Client: How can a binder grip a surface where positive and negative charges sit side by side among hydrophobic groups? That is the problem at this site on a NIPSNAP family protein from Micromonosporaceae.

The target sequence: MITCVVHYVIDPGRTEAFERFARAWMRLVNKHGGIHHGYFLPAEGASDRAEALFSFESLAAYERYRARFGTDPEFIAADRIRDESGCVLRYDRTFMRPLLPDS

The starting design, a 90-residue minibinder: MEEEIRRIAEEARRRKEELQRLLESGESGYDPDEIYALLNKADRVLDIVSIAERGLAEGSPKELEIAMDRLRELAALMRRAYREFVERNQ

Predicted starting complex, target first:
């Protein structure tokens, strides 16, 4: 299992649009073979940083998920929320090995 | 449609190379965060290029049409953002 950590810089004046984008994206990750662990939004401190974590069985599974971005109408609609609102200023991704607590 | 895909791909790759050179040069006057934002846009274009190329090769006309519409949309977004970047930094 591999976890994608997305580090966002967001526009603090457009948090509502970011939340709509994030809710749609969580459903889409889960629909396309991933497990979304959630978005983590500003509370105290910096007002412009957010994190998202989601996992796939492998990088190959992750790449199959990415292959849907240009043809799945739901991905396109969610991505347009980001594009039209300008809520995400930039982002980067890091792939990490998860070390999760015992259940 | 193949020629359009190739033209958009070449444009996005050229923009990436130019932006990467600006980062590597270390020249003052450019905000690295603006450059990373533009690289994000170029990479998103190239992701859709790959999907459109696959649709063309596999003969999936419905998926190719959807991917081409999205590709044109993202390419326009990239061009606008790049033009604004150049204007701000002249």
């Amino acid at each position: 299992m591999i976890t994608c950590v997305v580090h966002y810089v967001i526009d603090p004046g457009r948090t509502e649009a970011f939340e709509r984008f994030a809710r749609a994206w969580m459903r889409l990750v889960n629909k396309h073979g991933g497990i979304h662990h959630g978005y983590f939004l500003p509370a105290e401190g910096a007002s412009d940083r957010a994190e998202a974590l989601f996992s796939f069985e492998s990088l190959a599974a992750y790449e199959r998920y990415r292959a849907r971005f240009g043809t799945d109408p739901e991905f396109i609609a969610a991505d347009r929320i980001r594009d039209e609102s300008g809520c995400v200023l930039r982002y980067d991704r890091t792939f990490m090995r998860p070390l999760l607590p015992d259940s | 449609m193949e020629e359009e895909i190739r033209r958009i791909a070449e444009e996005a790759r050229r923009r990436k190379e130019e932006l990467q050179r600006l980062l590597e040069s270390g020249e003052s006057g450019y905000d690295p965060d603006e450059i990373y934002a533009l690289l994000n846009k170029a990479d998103r274009v190239l992701d859709i290029v790959s999907i459109a190329e696959r649709g063309l090769a596999e003969g999936s006309p419905k998926e190719l049409e959807i991917a081409m519409d999205r590709l044109r949309e993202l390419a326009a977004l990239m061009r606008r953002a790049y033009r604004e970047f150049v204007e701000r930094n002249q």

Consultant: Its second and third helices face a site that includes target R66, R80, R82 and R90, acidic D79 and D83, and hydrophobic F69 and I76. All structures and binding effects here are computed estimates, with no experimental test behind them.

Client: The first round is D47Y/R54W. Binder D47 forms a salt bridge with target R66, while binder R54 grazes target A67. What happens?

Consultant: The variant ranks far worse and has no reliable pose. Losing the charge pair or adding aromatic bulk could be responsible.

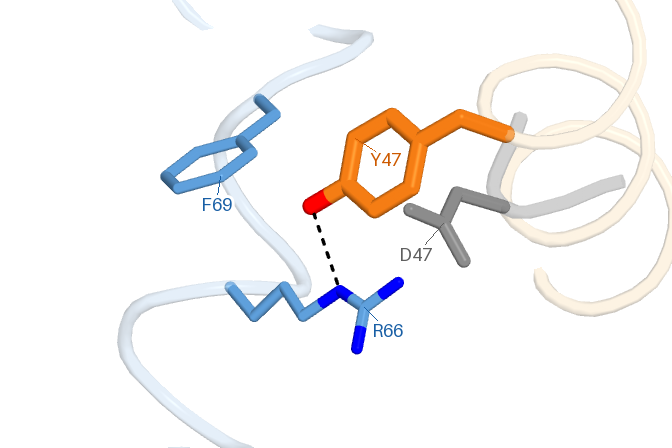
D47Y beside target R66 and F69, with the old side chain gray, the new one orange and target residues blue. Only one of the repeated predictions is pictured each time, with dashes for its possible hydrogen bonds; a bond that most other predictions lack is treated as absent in the text.

Client: What about I66Y? Binder I66, on the third helix, rests against target T71.

Consultant: The predicted effect is strongly negative. No dependable pose emerges, so I can only infer that tyrosine is too large for this spot.

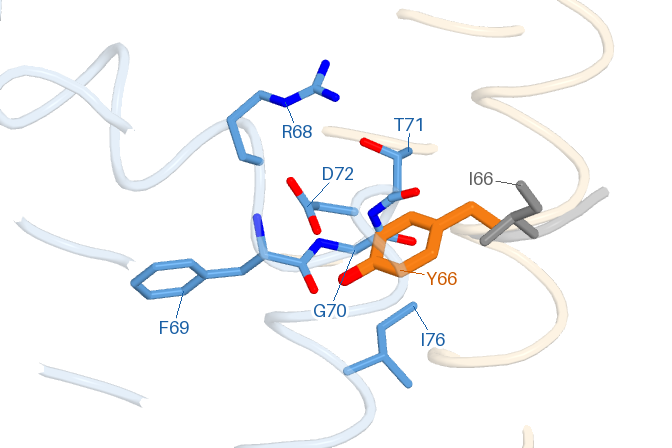
I66Y overlaid on the earlier pose, near target G70, T71 and I76.

Client: And I51M? That second-helix isoleucine lies against target A67, F69 and G70.

Consultant: The modelled interaction gets much weaker. Methionine keeps F69 and G70, but binder I48, I66 and R70 lose packing contacts, although binder L74 gains target D83. The longer side chain may disturb how the helices sit.

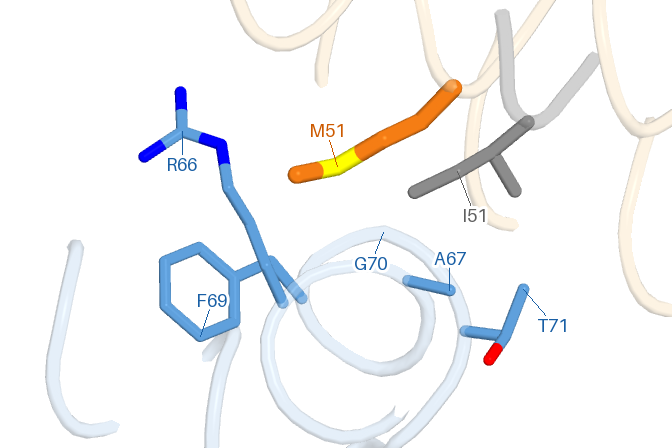
I51M with target A67, F69 and G70.

Client: Next is Y36K/R44I. Binder Y36 brushes target R90, and binder R44 forms salt bridges with target D79 and D83, close to the positive R82.

Consultant: This is expected to be a much weaker binder. The pose changes, with I44 against target R66 and K36 lacking a steady partner. Losing the arginine's charge is plausibly involved, though the substitutions come together.

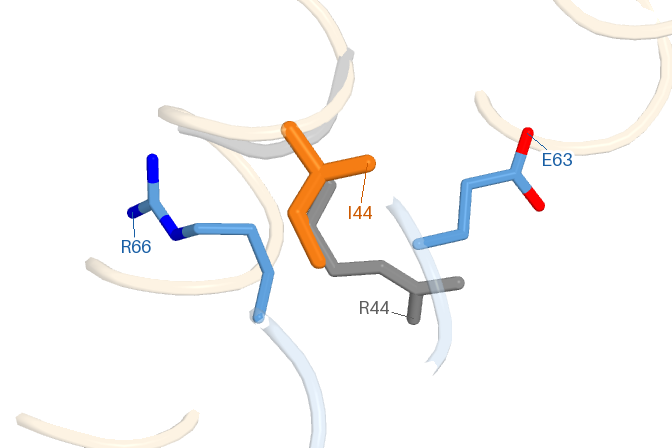
R44I near target E63 and R66, with the old binder overlaid on the new pose.

Client: How does A67L fare? Binder A67 has only slight contact with target G70 and T71.

Consultant: It ranks worse. Leucine packs against those residues and contacts appear elsewhere, but binder I48 loses target F69, and binder R70 loses target I76 and its bridge to D79. The extra bulk probably shifts the helices.

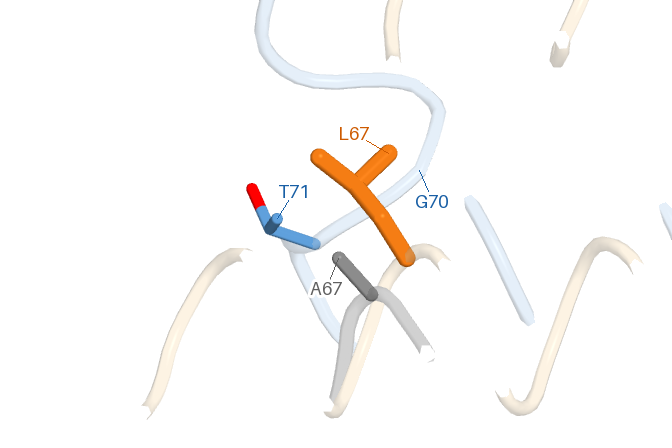
A67L beside target G70 and T71.

Client: And A37W/R54M? Binder A37 skims target L89 and R90, and binder R54 skims target A67.

Consultant: The predicted effect is negative. Tryptophan settles against target V88 and L89, while methionine remains marginal. These contacts don't explain the decline.

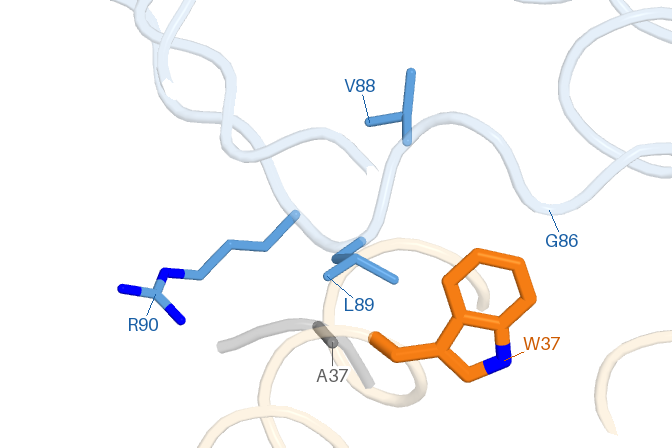
A37W with target V88, L89 and R90.

Client: Consider D33E/E73L. Binder D33 packs and pairs with target R90, and binder E73 pairs with target R80.

Consultant: It ranks much worse, without a trustworthy pose. Glutamate keeps the charge but changes its reach, while leucine cannot form a salt bridge. Either could matter.

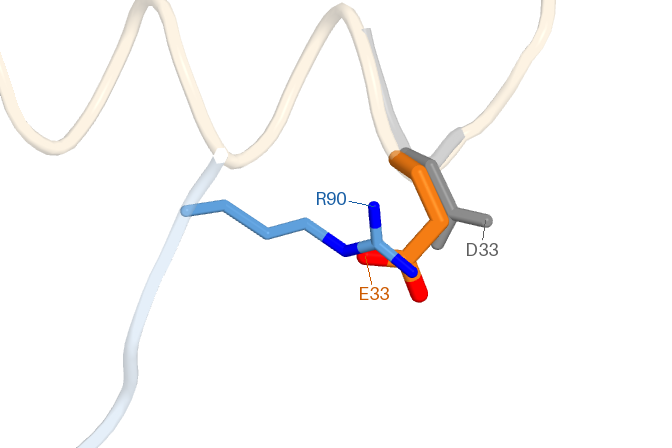
D33E overlaid on the earlier pose, beside target R90.

Client: What about V49A/G55L? Neither second-helix residue has a steady contact with the target.

Consultant: The variant ranks better and becomes the baseline. A49 still has no partner, and L55 only brushes target T71. Alanine and leucine favor helices more than valine and glycine do, so the binder may hold its shape better, but neither substitution can be credited alone.

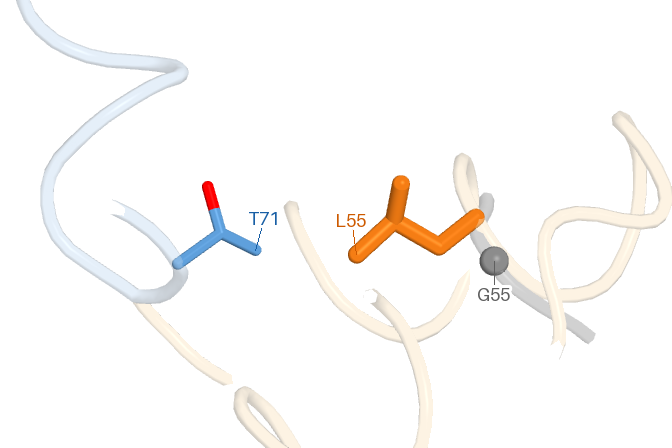
G55L near target T71.

Client: On that baseline, what does R44H do to the arginine bridging target D79 and D83?

Consultant: The modelled interaction becomes far weaker. Histidine packs and hydrogen-bonds with D79, and binder Y36 gains target R90, but the salt bridges vanish. Histidine is shorter and mostly neutral, which suggests this acidic patch needs a long, positive side chain.

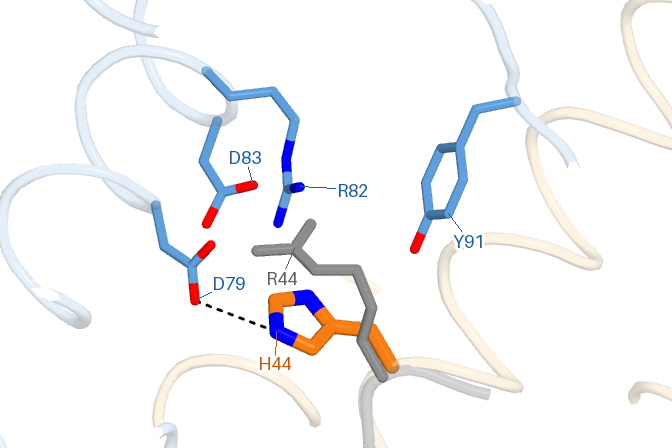
R44H among target D79, R82, D83 and Y91.

Client: And M68A? Binder M68, on the third helix, makes no lasting target contact.

Consultant: This is expected to be a stronger binder, so it joins V49A/G55L in the baseline. Alanine has no target partner either. Any benefit is presumably indirect, perhaps through the binder's own fold.

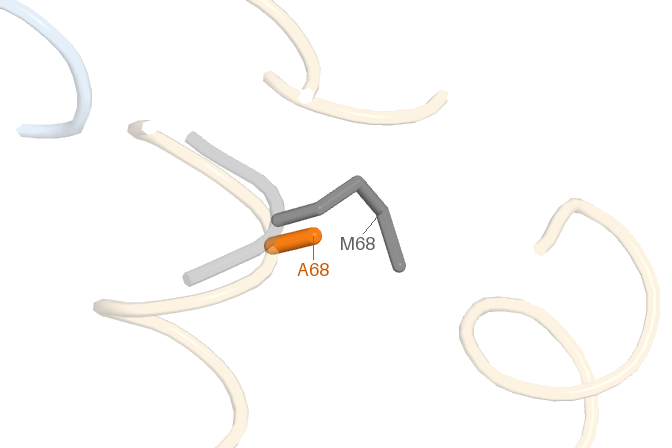
M68A, with no target residue close enough to be drawn.

Client: The next round is D47N/L74F. Binder D47 pairs with target R66, and binder L74 grazes target D83.

Consultant: The predicted effect is negative and large. Both new side chains touch the target only lightly. Target G70 also loses its packing with binder I48 and a backbone hydrogen bond that binder A67 makes in the baseline. Since asparagine is like an uncharged aspartate, the missing charge is a suspect, but phenylalanine may contribute.

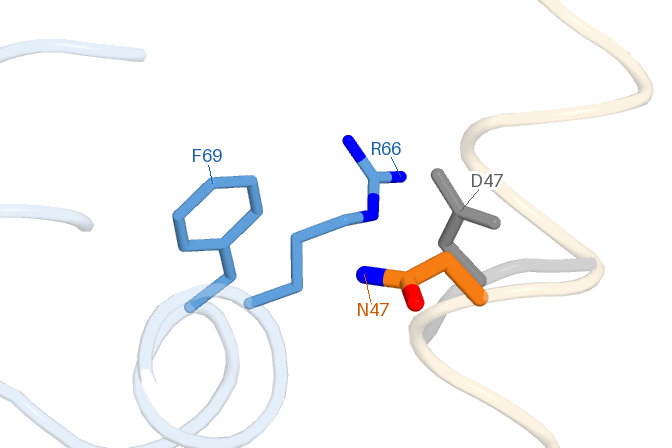
D47N beside target R66 and F69.

Client: What about I51A? In this baseline, binder I51 packs against target A67.

Consultant: The ranking is essentially unchanged, and the baseline stays. Alanine hardly reaches A67, so that packing appears to contribute little.

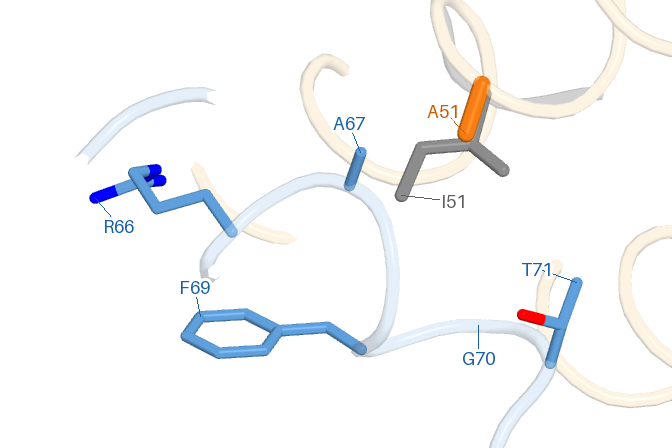
I51A near target A67, F69 and G70.

Client: And R44I/I66F, replacing the binder arginine at target D79 and D83 and the isoleucine at target T71?

Consultant: It ranks far worse, and its placement is uncertain. The charge is removed at 44 and a ring added at 66, so I can't divide the blame.

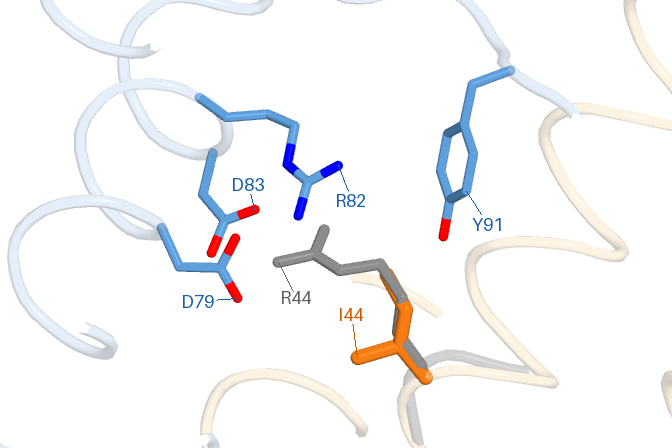
R44I overlaid on the earlier pose, near target D79, R82 and D83.

Client: How about I51Y, at the binder position resting on target A67?

Consultant: A much weaker binder is expected. Tyrosine packs against target A67 and T71 and hydrogen-bonds to target R68, yet the backbone bond between binder A67 and target G70 disappears. Alongside methionine and alanine, this suggests position 51 tolerates shrinking better than lengthening.

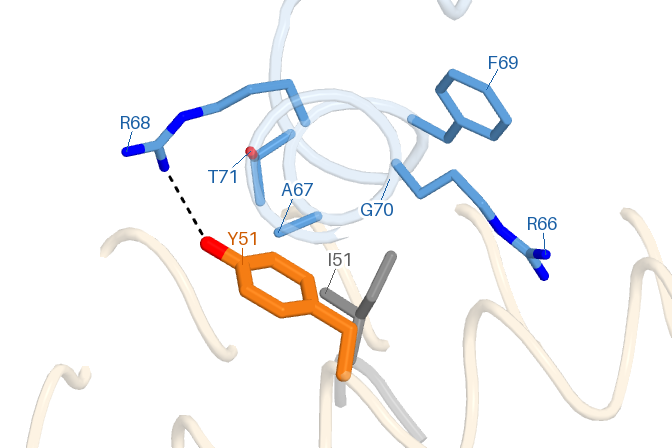
I51Y with target A67, R68 and T71.

Client: And I48L? Binder I48 sits against target F69 and G70.

Consultant: The modelled interaction gets weaker. Leucine only grazes G70, although binder E63 gains a salt bridge to target R68. These side chains are isomers, so isoleucine's branching near the backbone probably fits this patch better.

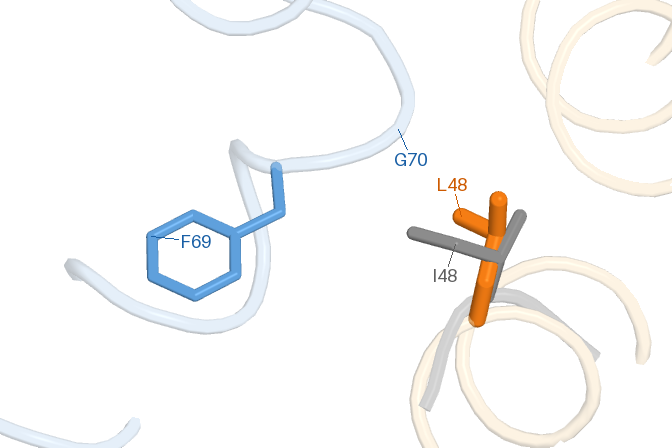
I48L beside target F69 and G70.

Client: Take D33S/L77A. Binder D33 pairs with target R90, and binder L77 leans on target D83.

Consultant: That ranks much worse. Neither shorter side chain holds a steady contact. Binder N40 also loses target R90 and Y91, including its hydrogen bond to the Y91 backbone. New packing elsewhere apparently cannot compensate.

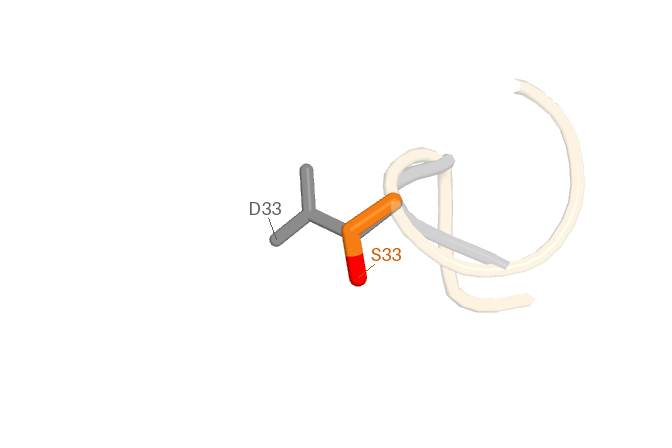
D33S with the old binder overlaid on the new pose and no target residue close enough to be drawn.

Client: What of R44L/I66Y? Again, binder R44 bridges target D79 and D83, and binder I66 meets target T71.

Consultant: The predicted effect is sharply negative. The binder adopts another pose, with L44 on target R66 and Y66 on target L59. As with the other replacements at 44, losing the charge may release the acidic patch, but I66Y is also unfavorable alone.

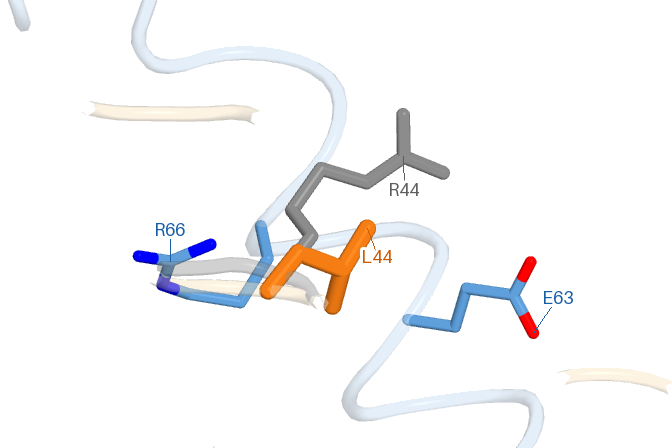
R44L near target E63 and R66, with the old binder overlaid on the new pose.

Client: And E63K/I66P? Binder E63 brushes target T71, where binder I66 packs.

Consultant: The modelled interaction weakens greatly. Lysine stays marginal, and proline only skims target G70, T71 and I76. Proline lacks the amide hydrogen used in helical bonding and may distort the third helix, though the charge reversal could also count.

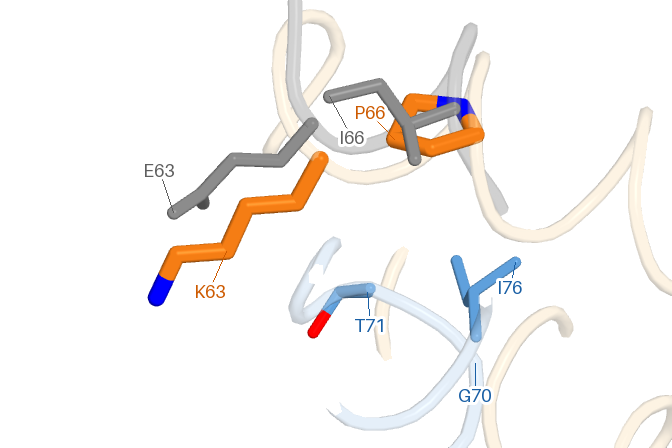
E63K/I66P near target G70, T71 and I76.

Client: How does E73L/L77N do? Binder E73 pairs with target R80, and binder L77 rests on target D83.

Consultant: It ranks far worse. L73 has no steady partner and N77 hardly reaches D83. Binder I48 and A67 lose target G70, and binder R70 loses target I76, suggesting that the changes loosen the wider interface.

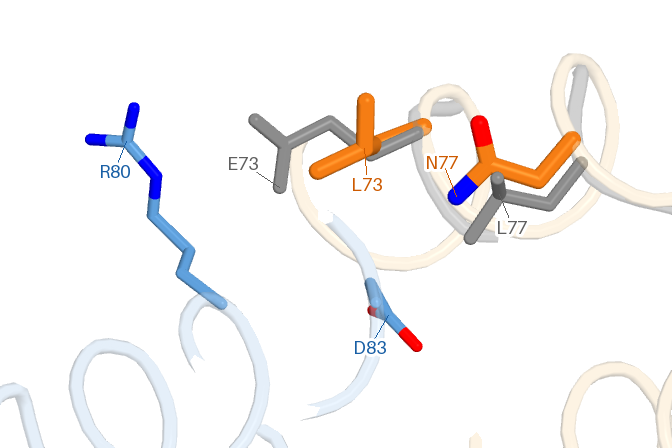
E73L/L77N beside target R80 and D83.

Client: Which design is best overall?

Consultant: The one carrying V49A/G55L/M68A. It ranks far better than the start and has a confidently predicted interface.

Its sequence: MEEEIRRIAEEARRRKEELQRLLESGESGYDPDEIYALLNKADRVLDIASIAERLLAEGSPKELEIAADRLRELAALMRRAYREFVERNQ

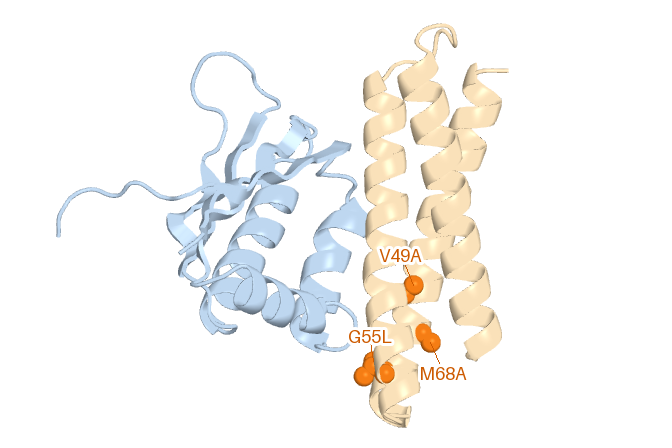
The final complex, with the target pale blue, the binder pale orange and side chains that differ from the start as orange spheres.

Client: So what does this target want from a binder?

Consultant: The predictions favor complementary charges. Binder R44 and R70 face target D79 and D83, while binder D33, D47 and E73 meet target R90, R66 and R80, respectively. The evidence is clearest for R44, since the acids change only alongside other substitutions and R70 is never varied.

They also favor compact hydrophobic packing, with binder I48 on target F69 and G70, binder I66 on target T71, and binder L77 on target D83. A small alanine at binder 67 accompanies a backbone hydrogen bond to target G70, and binder N40, also never varied, bonds to the backbone of target Y91. Binder position 51 accepts isoleucine or alanine.

The predicted gains come from helix-friendly residues with little or no target contact. The models argue against removing the charge at binder 44, swapping isoleucine for leucine at 48, or putting longer or bulkier side chains at 51, 66 and 67, even where these add local contacts.